# Substitutions in a minibinder against a Lachnospiraceae MPN domain-containing protein

The starting design was a 64-residue minibinder that rested its first and third helices, plus one loop, against an MPN domain-containing protein from Lachnospiraceae.

Target sequence: MRITTYKTELNQDNLNVLVKEKSCNCTGVETLNTPSLIAEMFNVVFRLNKQTEEYLYMIALDNKGKPLGVFEISHGMVNMTICNPREIFIKALLCGASGIVIAHNHPSGDTTPSKEDIESYNRLKEAGKLIGINVLDSVIVGNSYYSFHENGI

Starting design: SAAARIDLRNPKERRVIVQQLALIRDESADVFRHFSREMFRRHGVDQTDAQIERLRRFGEIVRQ

Predicted structure:
Amino acid sequence: MRITTYKTELNQDNLNVLVKEKSCNCTGVETLNTPSLIAEMFNVVFRLNKQTEEYLYMIALDNKGKPLGVFEISHGMVNMTICNPREIFIKALLCGASGIVIAHNHPSGDTTPSKEDIESYNRLKEAGKLIGINVLDSVIVGNSYYSFHENGI
Amino acid sequence: SAAARIDLRNPKERRVIVQQLALIRDESADVFRHFSREMFRRHGVDQTDAQIERLRRFGEIVRQ
Repeated sequence: MRITTYKTELNQDNLNVLVKEKSCNCTGVETLNTPSLIAEMFNVVFRLNKQTEEYLYMIALDNKGKPLGVFEISHGMVNMTICNPREIFIKALLCGASGIVIAHNHPSGDTTPSKEDIESYNRLKEAGKLIGINVLDSVIVGNSYYSFHENGI
Repeated sequence: SAAARIDLRNPKERRVIVQQLALIRDESADVFRHFSREMFRRHGVDQTDAQIERLRRFGEIVRQ
């Protein structure tokens, strides 16, 4: 399937606008509707399981679960407590998302979520409810993957 | 209630909400409410006080 990456910039009027960064085909991944396919896409397209630093990504989804785009939210962060809901939801709103999935890696290979990972996810879900965007899952990538949704979080 | 919900299917409303979220960073609740009403009036988007309050509560979560 086609995977398109975006970022945000300020225009001449200091308004947030979307900027397309790149687009590529992810052969062998046909949908992003399961955590295993999401993890596979991040490993194939972004080499997320091979990164030496922590990276945080967001997938924006329409109301049918079709991916609208992928955003790098941050990198080089020590933990998920700095996950900024404002920046995440600005990006999601700009591309017309009704739902999002977030993903990050643990360079150690251990995909066990920290307490901070869980707290940040719950805070993001609460913020999403207030503006009407569903936070559907958080996927941790390492030697394998851990889906919060699959594990009842 | 339905009157408190934000309708994200409207592209104009989405753009206004993006501007509101960009201002949440450091503004007081009263400044945020005043600015939100002016932005809605300027752009022809009419939101209820309940919808504005949901966005203000969003800002409180962001600041935690």

In the binder's first helix, I17, V18 and L21 covered a hydrophobic patch formed by target F89, I90, L93 and L94, while binder R14 hydrogen-bonded to nearby target backbone. Binder L8, in the loop, lay against target L93, G132 and I133. From the third helix, binder F58 reached between the target helices carrying F89 and L130, flanked by binder I61 and V62.

Every structure was computed and every effect came from comparing predicted interfaces, so nothing was measured. Each round began from the best design so far, called the parent sequence, and all substitutions were in the binder.

## Round 1: Q19R and R57A

Together, Q19R and R57A left predicted binding about the same. In helix 1, Q19 had rested on target L15, and in helix 3, R57 had rested on target L130. Both replacements only grazed those leucines, suggesting that neither contact contributed much. The parent sequence stayed.

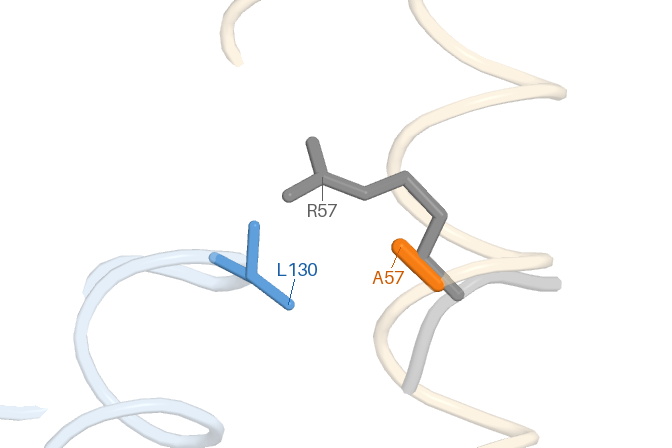
R57A beside target L130, with the old side chain in gray, the new one in orange and the target in blue. Throughout, dashed lines are the polar contacts of just the one model drawn; the description keeps to bonds found in a majority of the models.

## Round 2: I24D and I61Q

I24D with I61Q was predicted to improve binding greatly, and both were carried forward. I61 had packed against target R123, E126 and A127. Glutamine kept the contact with A127 and hydrogen-bonded to E126 and the backbone of R123. In helix 1, position 24 lost its packing against target R86, although aspartate's negative charge may have suited that neighborhood. The gain could not be assigned to either substitution.

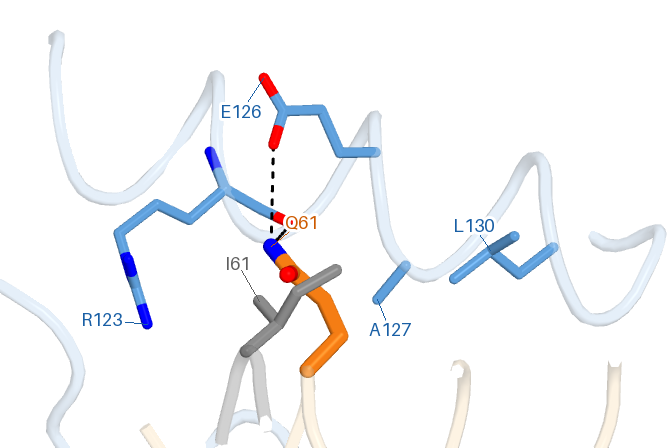
I61Q with target R123, E126, A127 and L130.

## Round 3: R57Q and F58V

A large predicted loss followed R57Q and F58V, and neither was kept. R57 had touched target L130, and F58 had sat among target F89, A127, L130 and I131. The variant could not be placed reliably. Valine is probably too short to fill that hydrophobic site, though R57Q may have contributed.

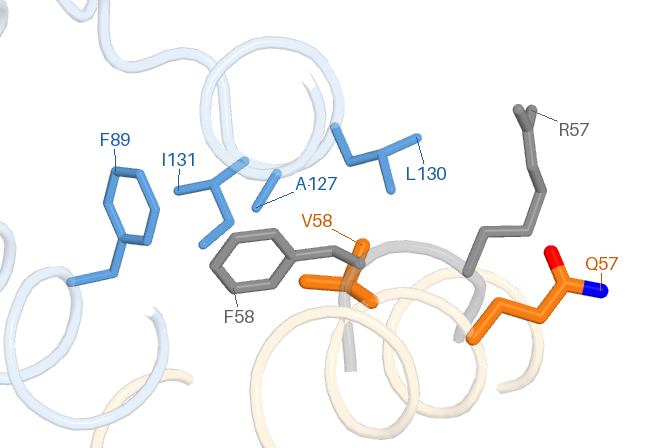
F58V and R57Q with target F89, A127, L130 and I131.

## Round 4: E13L, L23G, R57A and Q61I

The combination of E13L, L23G, R57A and Q61I was expected to enhance affinity greatly, and it became the parent sequence. I61 traded glutamine's hydrogen bonds for packing against target R123, E126 and A127, while A57 still reached target L130. Positions 13 and 23, in helix 1, had no stable contact before or after. The hydrogen bonds were apparently dispensable, but the contacts did not explain so large a gain.

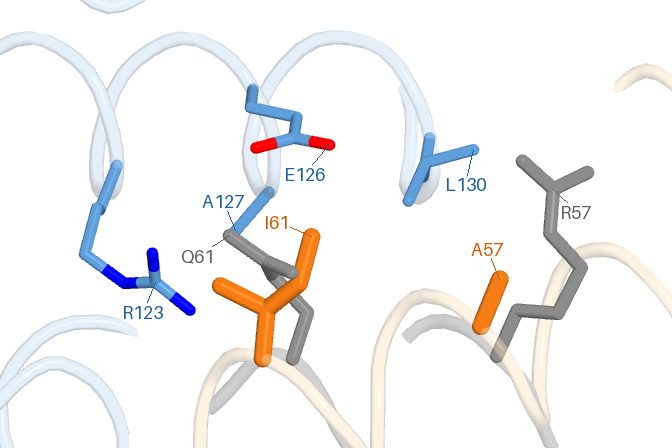
Q61I and R57A with target R123, E126, A127 and L130.

## Round 5: L8Q and A22W

L8Q plus A22W was predicted to impair binding severely and was discarded. L8 had nestled against target L93, I131, G132 and I133, and the backbone of A22, in helix 1, had hydrogen-bonded to target R86. No dependable binding arrangement emerged. A polar amide may have suited the loop's greasy surroundings poorly, or tryptophan may have crowded the interface.

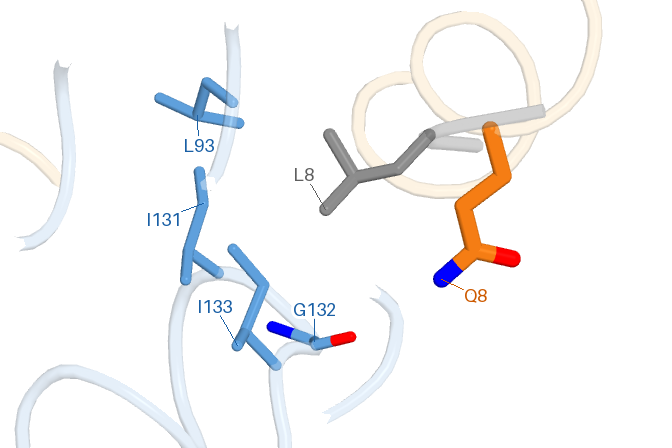
L8Q overlaid on the parent's pose, with target L93, I131, G132 and I133.

## Round 6: L21P, R54Y, F58P and V62F

L21P, R54Y, F58P and V62F brought a large predicted loss and were dropped. L21 had contacted target R86 and I90. In helix 3, R54 had touched target L130, F58 had filled its hydrophobic site, and V62 had met target P85, R86 and F89. The variant's position was uncertain. Proline cannot donate a backbone hydrogen bond, so both contacting helices may have been distorted.

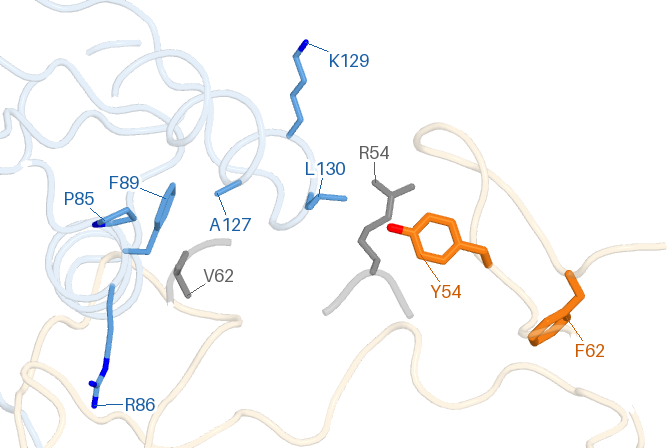
R54Y and V62F overlaid on the parent's pose, with target P85, R86, F89, A127, K129 and L130.

## Round 7: L8Y, G23T, R54V and R63F

Combining L8Y, G23T, R54V and R63F was predicted to diminish binding sharply, so the parent sequence stood. No convincing complex formed. G23 and R63 had lacked lasting contacts, whereas L8 and R54 had packed around target L130 to I133. Tyrosine may have been too bulky there, and the beta-branched threonine and valine may have weakened their helices.

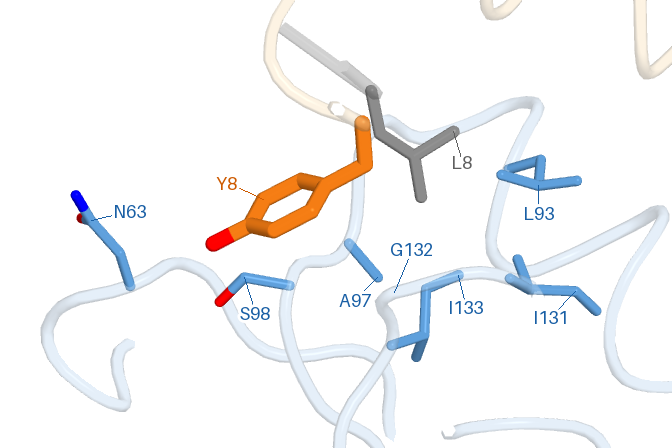
L8Y with nearby target residues, including L93, I131, G132 and I133.

## Round 8: L8A and R25Q

L8A with R25Q was expected to reduce affinity and was not retained. Alanine merely brushed target I131, giving up leucine's contacts with target L93, G132 and I133. Position 25, in helix 1, had no consistent partner either way. Lost loop packing was the likelier cause, and new hydrogen bonds from binder R54 to the backbone of target K129 and L130 did not make up the difference.

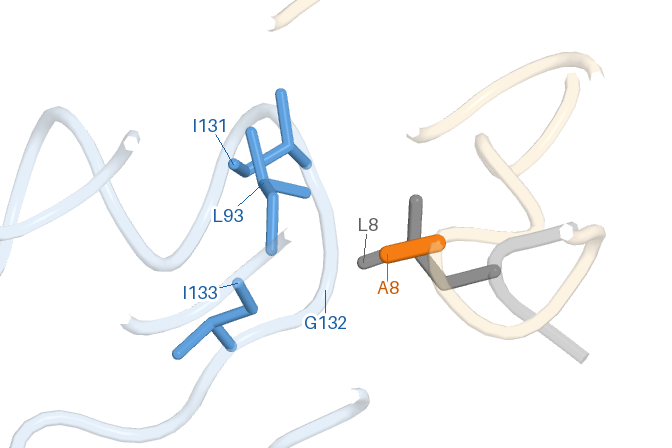
L8A with target L93, I131, G132 and I133.

## Round 9: V18S and F58S

V18S and F58S produced a large predicted loss and were rejected. V18 had covered target I90, L93 and L94, and F58 the adjoining site around target F89 and I131. The variant had no trustworthy placement, plausibly because small, polar serines could bury neither hydrophobic surface.

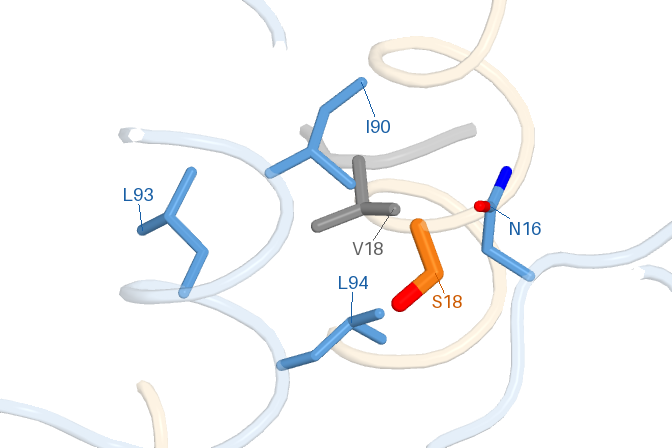
V18S overlaid on the parent's pose, with target N16, I90, L93 and L94.

## Round 10: D24I

On its own, D24I was predicted to boost binding, and it entered the parent sequence. Both side chains only skimmed target R86, and binder R25 now lay near that same arginine, a normally unfavorable pairing of positive charges. The contacts thus offered little explanation. Since this restored the starting residue, the gain in round 2 may not have come from aspartate, although the surrounding sequence had since changed.

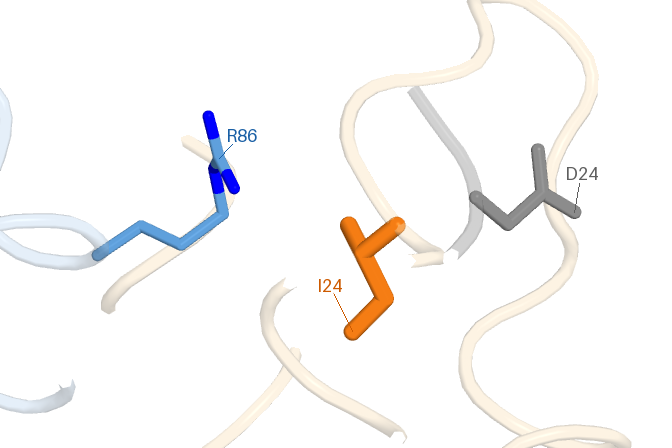
D24I beside target R86.

## Round 11: F58L

Predicted binding held about level with F58L, which was not adopted. Leucine kept the contacts with target A127, L130 and I131 but lost target F89. Elsewhere, binder I17 gained target I131, while binder L8, R54 and V62 lost some packing. A sizeable hydrophobic side chain seemed sufficient here, even without an aromatic ring.

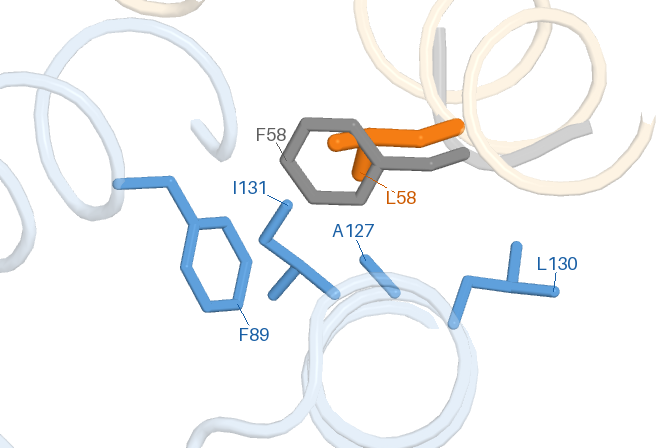
F58L with target F89, A127, L130 and I131.

## Round 12: Q20A

Q20A was predicted to impair binding, so glutamine stayed. Neither residue at this helix 1 position made a persistent target contact. However, binder I6 lost its packing against target I131, and the backbone of binder L21 lost its hydrogen bond to target R86. Q20 may have helped indirectly, by influencing how the binder sat.

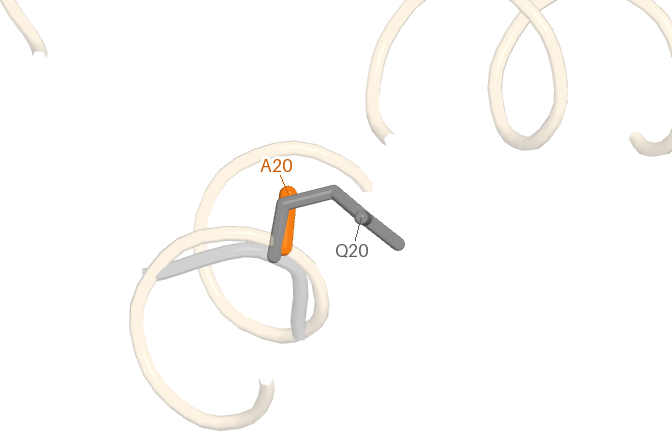
Q20A, with no target residue close enough to be drawn.

## Round 13: Q47M

Q47M made no appreciable difference to predicted binding and was left out. This loop position did not engage the target with either side chain. The contact between binder I6 and target I131 vanished again, suggesting that its loss alone did not explain round 12.

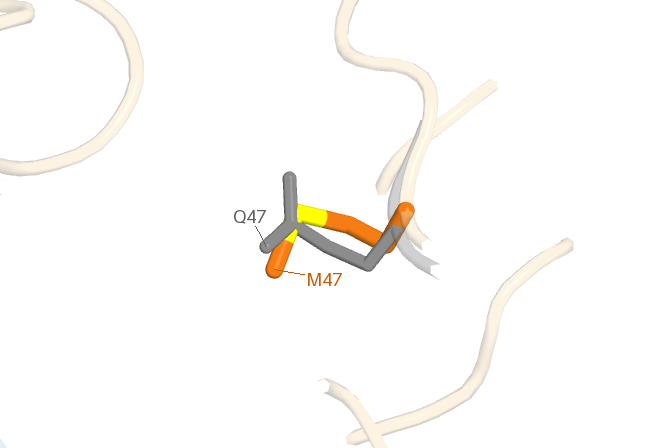
Q47M, with no target residue near enough to show.

## Round 14: Q19R and M39F

With Q19R and M39F, expected affinity was essentially unchanged, and the parent sequence remained. Arginine lay against target L15 as glutamine had, probably because both offer a stretch of aliphatic carbons. Position 39, in helix 2, stayed out of the interface.

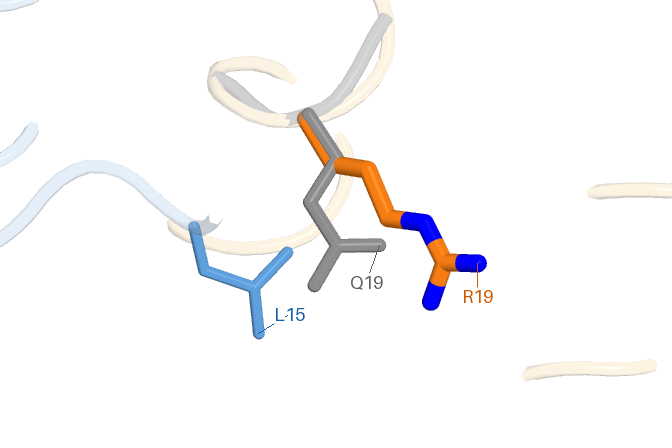
Q19R beside target L15.

## Round 15: V18Y, L21D, A22Q and F58V

V18Y, L21D, A22Q and F58V were together predicted to diminish binding greatly, and none was kept. V18 and L21 had covered target F89, I90, L93 and L94, with binder A22 at the edge and F58 in the neighboring site. No reliable complex was obtained. Crowding by tyrosine, a charge against hydrophobic surface and an underfilled site at position 58 were all plausible causes.

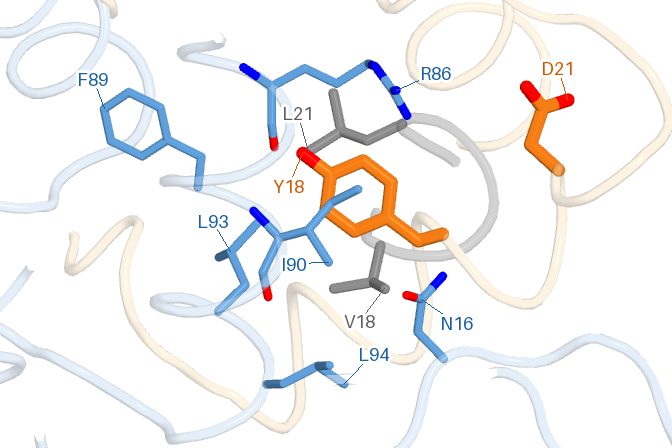
V18Y and L21D overlaid on the parent's pose, with target N16, R86, F89, I90, L93 and L94.

## Round 16: R14K and I24V

R14K and I24V gave a predicted loss and were set aside. Lysine preserved arginine's packing and hydrogen bond at target L93 but lost target G96, and valine gave up isoleucine's glancing contact with target R86. Binder I17 and V18 also lost target L93 and I90, respectively. Either smaller side chain might have loosened the seating of helix 1.

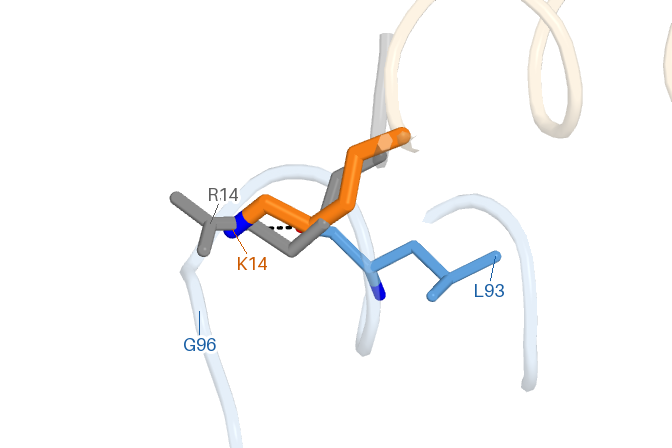
R14K with target L93 and G96.

## Round 17: I61M

I61M was predicted to be roughly neutral for binding and was not carried forward. Methionine retained isoleucine's packing against target E126 and A127, added target L130, and met target R123 through a backbone hydrogen bond instead of packing. Binder V62 gained a backbone hydrogen bond with target R86. The site appeared to accept either hydrophobic shape.

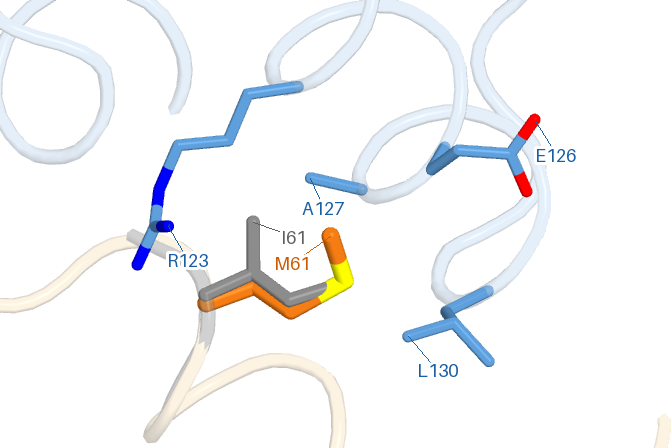
I61M with target R123, E126, A127 and L130.

## The best design

The best design came from round 10 and showed a large predicted gain over the start, with a confidently modelled interface. Because positions 24 and 61 had returned to isoleucine, it differed only by E13L, L23G and R57A, none of which was tested alone.

Final sequence: SAAARIDLRNPKLRRVIVQQLAGIRDESADVFRHFSREMFRRHGVDQTDAQIERLRAFGEIVRQ

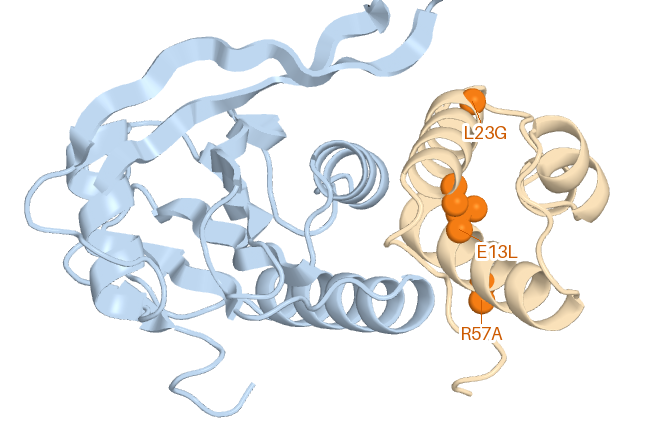
The final complex, with the target in pale blue, the binder in pale orange and the side chains that differ from the start as orange spheres.

## What this target wants from a binder

The predictions favored hydrophobic coverage of two adjoining surfaces. Binder I17, V18 and L21 covered the target helix running through F89 to L94, while binder F58 and I61 covered the one running through R123 to I131. Binder L8 bridged the two, and V62 added packing at target P85 and F89. Position 58 accepted phenylalanine or leucine, and position 61 isoleucine or methionine, although glutamine there also appeared in an improved design. Every variant replacing L8 fared worse, always alongside other substitutions.

Around this core, the predictions favored keeping binder R14 against the target backbone, along with Q20, I24 and the L13, G23 and A57 combination, despite their sparse contacts. Binder positions 19, 39 and 47 tolerated the substitutions tried. The changes to avoid, inferred from combined substitutions, were small or polar residues at positions 8, 18, 21 and 58, bulky aromatics at 8, 18 and 22, and proline in either contacting helix.